Student: The target is a Maf-like protein from Triticeae, possibly a single domain of it: DTWNPRKQQDYLTASDQSLRTVQNPQLSSAREEPDMASSSNNSPSFKIILGSSSPARRAILSDMGYEFATMSADIDERAIRREKPEELVKALAEAKADAIKLNLVDGCADRDIRDPPTLLITSDQVVVSKGVIRERPRSMEEAREFIKAYSGDRALAVNYVLLTNLSTGATKGGWDIPEICFHHIPVEFIEEVVKEGDMTCVAGGLKLTHPSVLPFIKELVGTADGVRGLPRELTEKLIRESLEVNS

The starting design is a 69-residue minibinder: SKEEKKESVKIFKEKIPEFIKFLEEFIEEARKSPKYEDEYEYLKKQVEKTIKMLKKYQKKLEKLEKELQ

Co-folded model of the target and the binder:
Amino acid sequence: DTWNPRKQQDYLTASDQSLRTVQNPQLSSAREEPDMASSSNNSPSFKIILGSSSPARRAILSDMGYEFATMSADIDERAIRREKPEELVKALAEAKADAIKLNLVDGCADRDIRDPPTLLITSDQVVVSKGVIRERPRSMEEAREFIKAYSGDRALAVNYVLLTNLSTGATKGGWDIPEICFHHIPVEFIEEVVKEGDMTCVAGGLKLTHPSVLPFIKELVGTADGVRGLPRELTEKLIRESLEVNS
Amino acid sequence: SKEEKKESVKIFKEKIPEFIKFLEEFIEEARKSPKYEDEYEYLKKQVEKTIKMLKKYQKKLEKLEKELQ
């Protein structure tokens, strides 16, 4: 029953990033906040393309200190179906990477992405609750149903992060699966939550790290950044591994 | 159920004021901090919006508590 310092730190981190992402474009624009990987040379040792339109993922990668460009993948996500959520998010992240690679071949000089090497980051997330995969809700009614399913129960935020080294074509990927346990959420509160529309424009229908949702959370096993869609530690590891010479 | 609602009311009545106080302290610390200098006004607006929503939850708790008696 006790509020502890770790929960406070997670709240502050998530609240701060959420507020900065939504309300301060300067803070969320990594192009104007260069934090290139430190290099002893006068040129960057690598470049990053974030293949995501997610403001949360952009804010997280920027807070991690990276400079990057963004690209959106134009894929029909609903055409990609898998029974297992881990397989689904992997397939979606891979499809996003494939689509972006095609755009790069068509739209730019291939040699500019090879020297220095360019890393493409793609990812996807679904929420699993009561054994059901919950992607982005199609309506406010669907969002209400998702939140009702979470009440007094638990949900998994199933992430896959994929690093594609565009110089070599090699990929590295991994899963991060935080678990969120909820108190019972009275229906009287659900309508208020749904009225904040931007809180329901994400996979699972609820911005689980938003401060107005935090009272409903009984326990988080994992990290707030993982719940928001870009697990920090996994992403750092994959970047490092994608730059290592293994020959 | 009615018992689940009673438990939620008890928990939220204790926790929501703590969140409000924490947010109030956070924005006061942010006002003094060079870390947030360029973004303070945006942070203040968002914290105030969040506190307003948490206060709406408190009103709903009071109503729900009376209905459960």

Where do they meet?

Tutor: The binder uses two helices. On the first, S8 hydrogen-bonds to the backbone of target H184, F12 rests against target H183 and F216, and F22 and F26 reach target L12. On the second, Y57, K60 and L61 gather around target F189, near the target's acidic E188 and E192. All structures and effects on binding here are computed predictions, not measurements.

Student: What does I16A+F22L+Y57V do to the starting design?

Tutor: It ranks about the same, so the start remains the running best. Binder A16 only grazes target P215, while L22 still meets target L12. V57 keeps target F189 and E192 but gives up F216 and the tyrosine's hydrogen bond to the S212 backbone. Binder F12 and K15 pick up target P215, which may compensate.

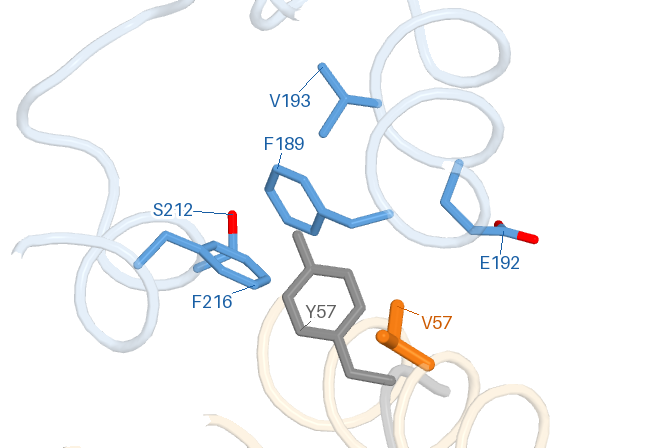
Y57V, with the old side chain gray, the new one orange, and target residues including F189, E192, S212 and F216 blue. Dashes in these pictures mark polar contacts in a single prediction; the text counts only contacts that most of the models share.

Student: How about F19L?

Tutor: It is predicted to improve binding greatly and becomes the running best. The phenylalanine lies against target W3 and L214, the leucine against L214 and P215. Binder F12 also gains target F189 and P215, and binder K15 hydrogen-bonds to the P215 backbone. The smaller hydrophobic side chain probably lets the first helix settle more snugly.

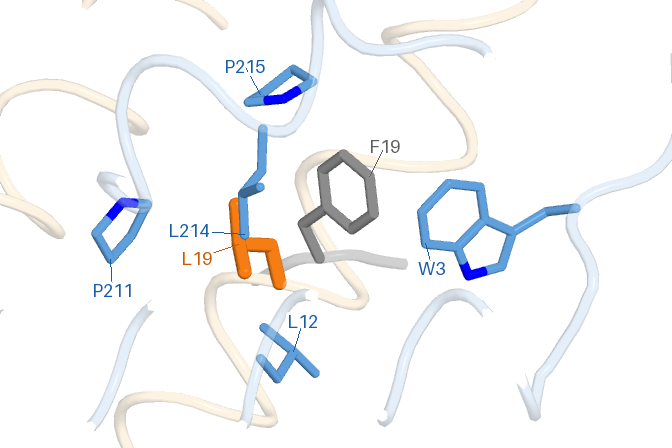
F19L among target W3, L214 and P215.

Student: What happens with F26R+E39Q+L61Y?

Tutor: This variant ranks far worse. In the running best, F26 touches target D16, E39 forms a salt bridge with target R20, and L61 meets target F189. Glutamine lacks the charge for that bridge, but the variant cannot be placed reliably, and no single edit can be blamed.

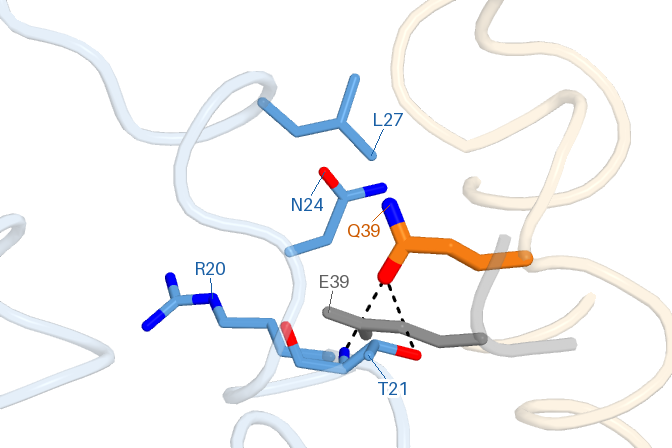
E39Q near target R20, N24 and L27.

Student: And S8M+L23A+E39L?

Tutor: It also ranks far worse, with no dependable bound arrangement. Methionine adds bulk where S8 bonds to target H184, alanine shortens a side chain that reaches target P211, and leucine cannot pair with the charge of target R20. Any of these could contribute.

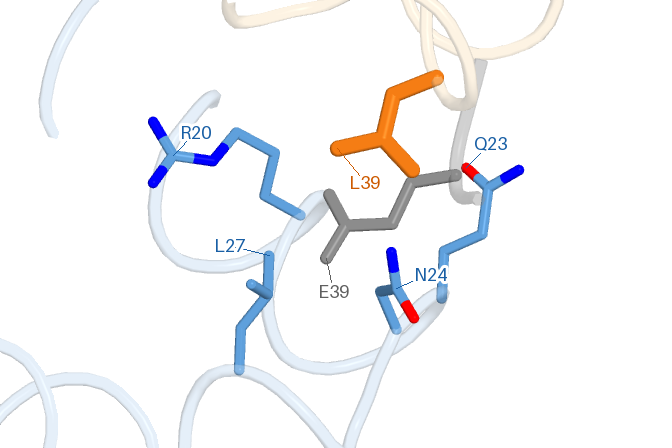
E39L near target R20, Q23 and L27.

Student: What about S8T alone?

Tutor: It is predicted to impair binding. Like serine, threonine bonds to the backbone of target H184 and touches target P186, so the contacts don't explain the drop. Its extra methyl group may fit awkwardly, or its branching may suit the helix less well.

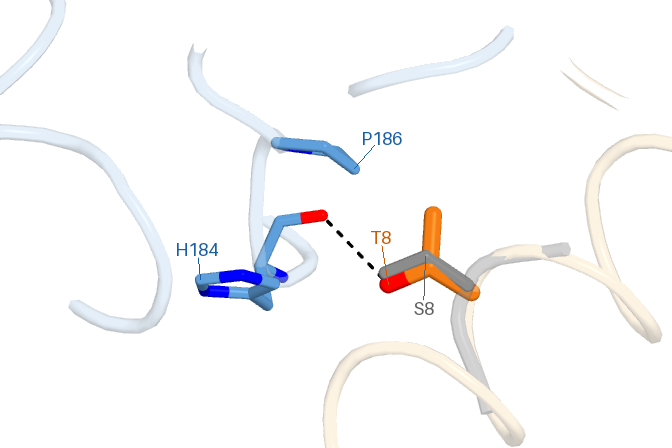
S8T beside target H184 and P186.

Student: How does F12L+F26H+K56H fare?

Tutor: It ranks far worse. The edits replace the ring nestled among target H183, F189, P215 and F216, the ring beside target D16, and a lysine paired with target E192 and E196. Weaker packing and lost charge pairing are both plausible, but the variant's placement is too uncertain to tell.

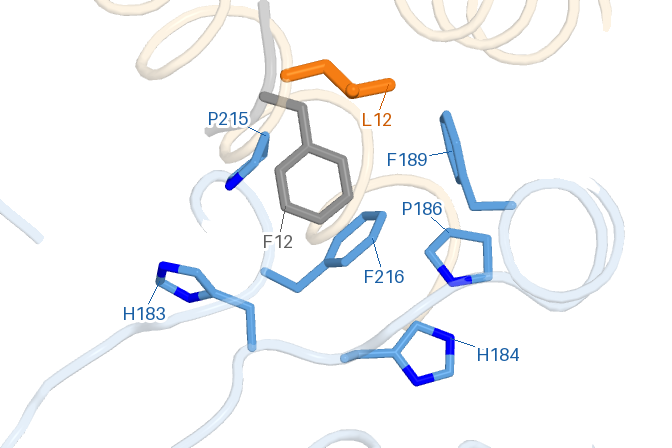
F12L laid onto the earlier design's pose, with target H183, F189, P215 and F216.

Student: What does F12N do?

Tutor: It ranks worse. The asparagine makes no lasting contact with the target, and the binder adopts a different pose. A small polar amide seems a poor substitute for a phenyl ring in the largely hydrophobic patch around target F189, P215 and F216.

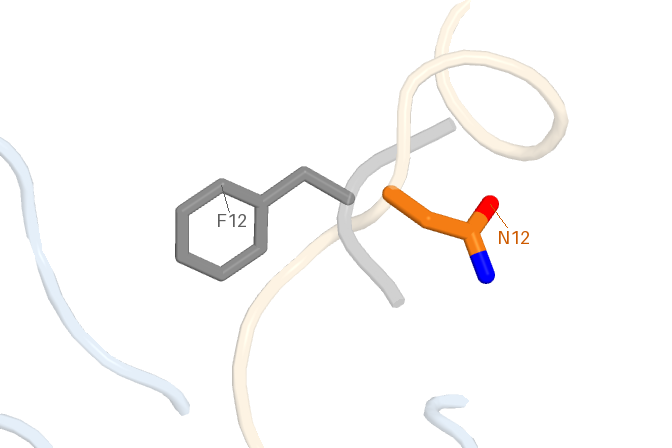
F12N, with the old binder laid onto the new pose and no target residue close enough to draw.

Student: And I11V+L23F+Y36G?

Tutor: This is predicted to improve binding, and all three edits carry forward alongside F19L. V11 keeps the contact with target H183. Position 23 trades target P211 for L214, and G36, in the binder's loop, drops the tyrosine's hydrogen bond to target D16 and its contact with R20. The pose shifts, bringing binder M53 onto target P211 and binder L54 onto target P215, while F12 loses some packing. The larger ring at 23 may suit this hydrophobic surface, but the gain belongs to the combination.

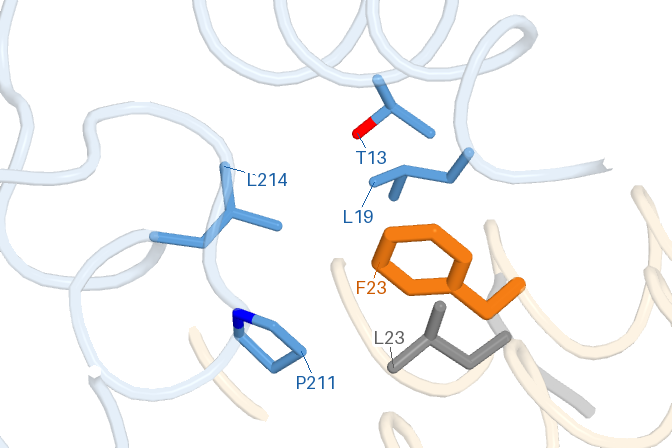
L23F near target L19, P211 and L214.

Student: What comes of S8N+F22L+L61A?

Tutor: It ranks worse than the new running best, and the binder sits differently. N8 loses the hydrogen bond to target H184, L22 lets go of target D10, and A61 no longer reaches target F189. With several anchors loosened together, their effects can't be separated.

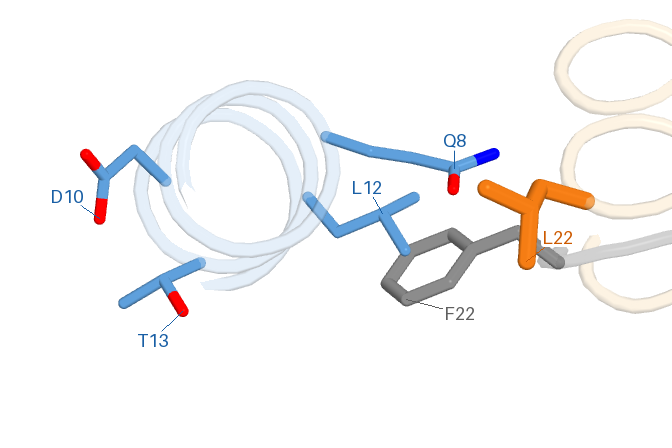
F22L near target Q8, D10 and L12.

Student: How about E4V+F22D+Y42F?

Tutor: It is predicted to impair binding severely. In a shifted pose, V4 still meets target H184, but D22 only brushes target P5. Position 42 loses its hydrogen bond to target N24 and lies against target D16 and R20. Putting a carboxylate where a ring met the target's acidic D10 could be costly, as could removing the tyrosine hydroxyl.

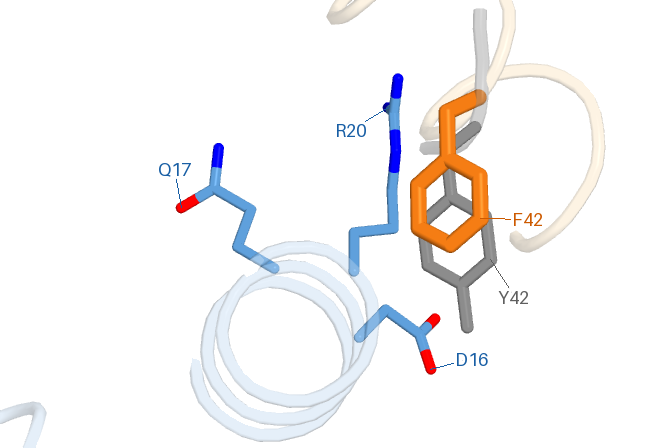
Y42F with target D16, Q17 and R20, the old binder laid onto the new pose.

Student: What does L61V do?

Tutor: The ranking is essentially unchanged, and the edit is not kept. Valine still touches target F189, and binder F12 and L64 now reach that ring too. A somewhat smaller hydrophobic residue appears tolerable here, perhaps because its neighbours share the job.

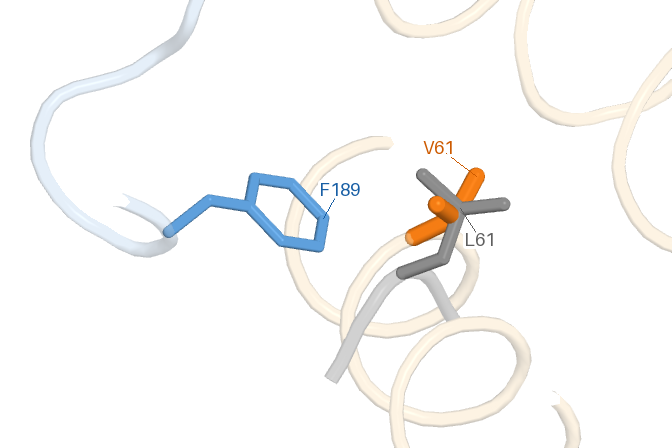
L61V beside target F189.

Student: And K60I?

Tutor: It ranks better and joins the running best. Lysine touches only target F189, whereas isoleucine also lies against E188 and E192. The pose shifts: binder F12 regains target F189 and P215, and binder K5 meets target P186, though binder M53 leaves target P211. Despite the nearby acids, a compact hydrophobic group seems to suit this spot, probably by covering the ring and the glutamates' carbon stems.

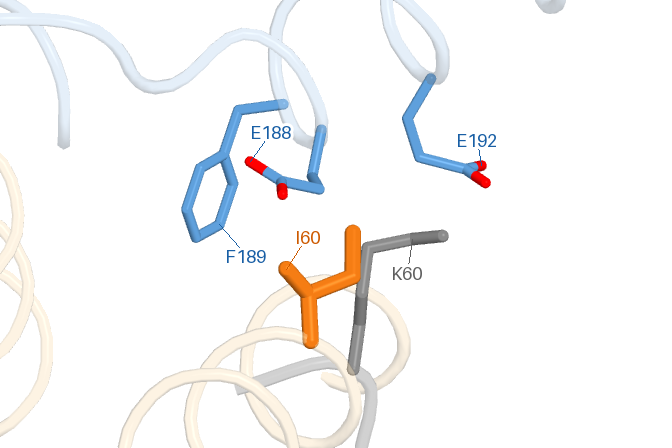
K60I beside target E188, F189 and E192.

Student: What happens with M53L?

Tutor: It is predicted to impair binding. Methionine reaches target E192, V193 and S212, while leucine misses V193. Elsewhere, binder K5 loses target P186 and its salt bridge to E188, and binder Y57 loses target P215. The longer, unbranched methionine may enter a recess that leucine cannot.

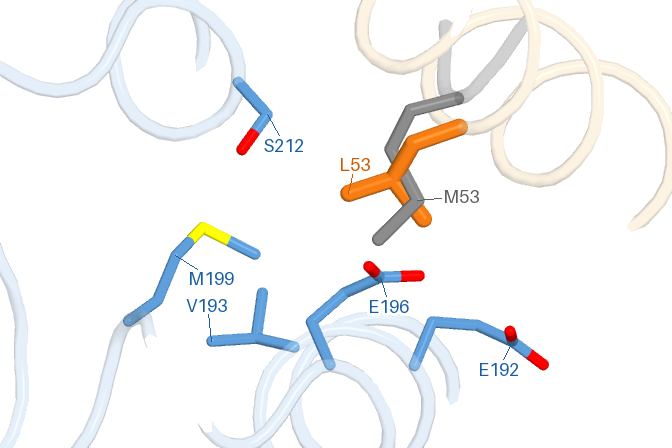
M53L among target E192, V193 and S212.

Student: How does F12W+F22S+Y57I fare?

Tutor: It ranks far worse. As the pose shifts, W12 keeps target P215 but exchanges H183, F189 and F216 for target L12 and L214. S22 loses the ring's contacts with target Q8 and L12, and I57 cannot supply the hydrogen bond to target S212. Tryptophan may be too large for the phenylalanine's place, though the other edits cloud that reading.

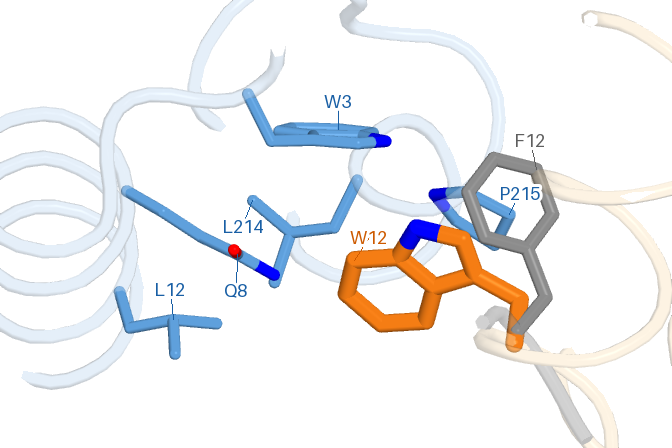
F12W with target L12, L214 and P215, the old binder laid onto the new pose.

Student: What about I60W?

Tutor: It ranks worse. Tryptophan keeps the contacts with target E188, F189 and E192 and adds a hydrogen bond to E192, yet binder K5 loses its hold on target P186 and E188. The bulky ring may disturb the seating of the other helix.

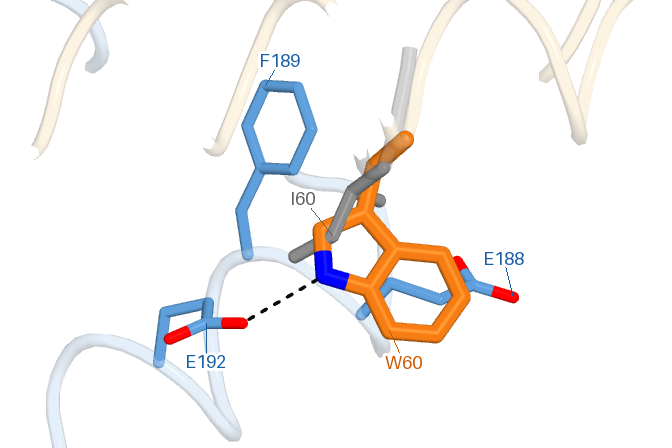
I60W beside target E188, F189 and E192.

Student: And I60Y?

Tutor: It is predicted to impair binding sharply. Tyrosine touches the same target residues and also bonds to E192, while binder K5 loses target P186 and binder L19 loses target L214. Both aromatics suggest that an added hydrogen bond here doesn't repay packing lost elsewhere. The contacts don't settle why tyrosine costs more.

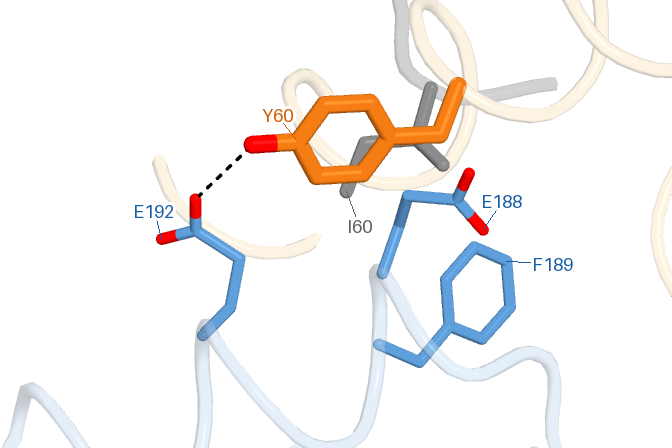
I60Y beside target E188, F189 and E192.

Student: What does V11I+F22L+F23L do?

Tutor: It ranks far worse, and the binder takes up another pose. I11 moves from target H183 to H184, P186 and F216. L22 leaves target Q8 and L12 for N4, and L23 has no stable partner, where phenylalanine spans target L12, P211 and L214. Since F22L appears earlier in a neutral variant, losing F23, or both rings together, may be the trouble, though no edit is isolated.

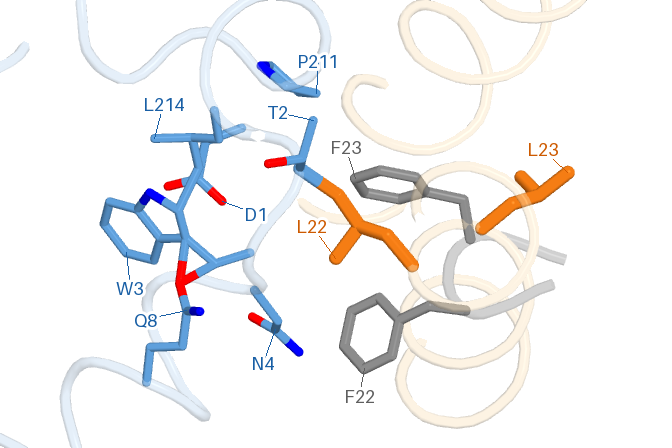
F22L+F23L with target residues including N4, Q8, P211 and L214.

Student: How about K35Y?

Tutor: It ranks about level with the running best and is not carried forward. The lysine in the binder's loop only skims target R20, while tyrosine rests against it. That added contact, at the edge of the site, seems to matter little.

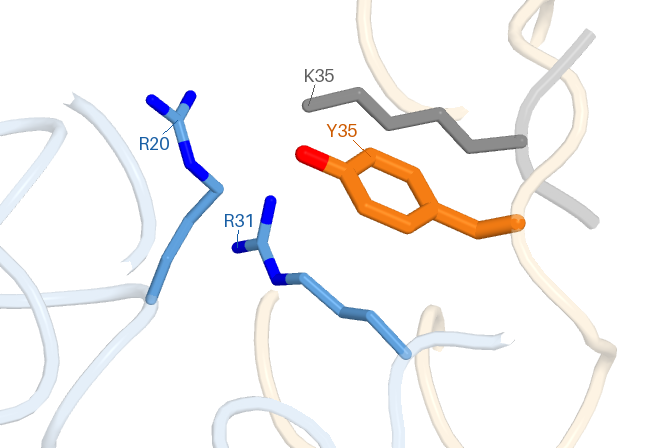
K35Y near target R20 and R31.

Student: Which design ranks best overall?

Tutor: The one carrying I11V+F19L+L23F+Y36G+K60I, which ranks far better than the start and has a confidently predicted interface. Its sequence is: SKEEKKESVKVFKEKIPELIKFFEEFIEEARKSPKGEDEYEYLKKQVEKTIKMLKKYQKILEKLEKELQ

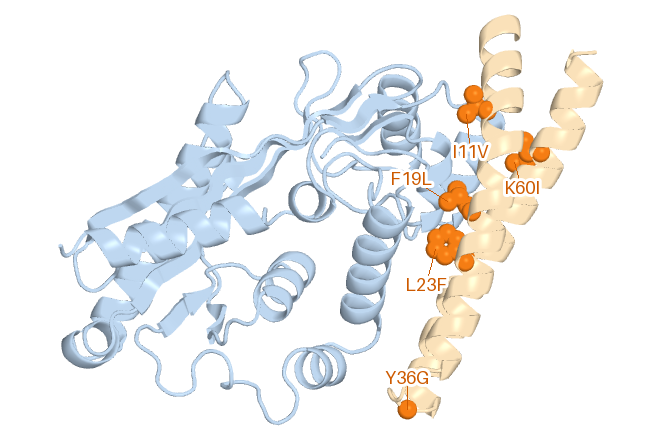
The whole final complex, with the target pale blue, the binder pale orange, and side chains that differ from the start as orange spheres.

Student: So what does this target want from a binder?

Tutor: The predictions favor well-sized hydrophobic side chains over target F189 and the stretch from P211 to F216. Single edits give the clearest evidence: on the binder, leucine over phenylalanine at 19, phenylalanine over asparagine at 12, methionine over leucine at 53, and isoleucine over lysine or a large aromatic at 60. Position 61 accepts leucine or valine. Binder F22 and F23 cover target L12, and Y57 lies across target F189 and F216, but these are varied only in combinations, and F22L and Y57V are tolerated in one of them.

Around that core, the predictions favor serine at binder position 8, bonded to the backbone of target H184. The best design also bonds K15 to the target backbone around P215, and pairs K5 and K49 with target E188 and D198, respectively. The changes to avoid are enlarging position 8, putting a small polar residue at 12, placing tryptophan or tyrosine at 60, and stripping several anchors at once, which usually impairs predicted binding.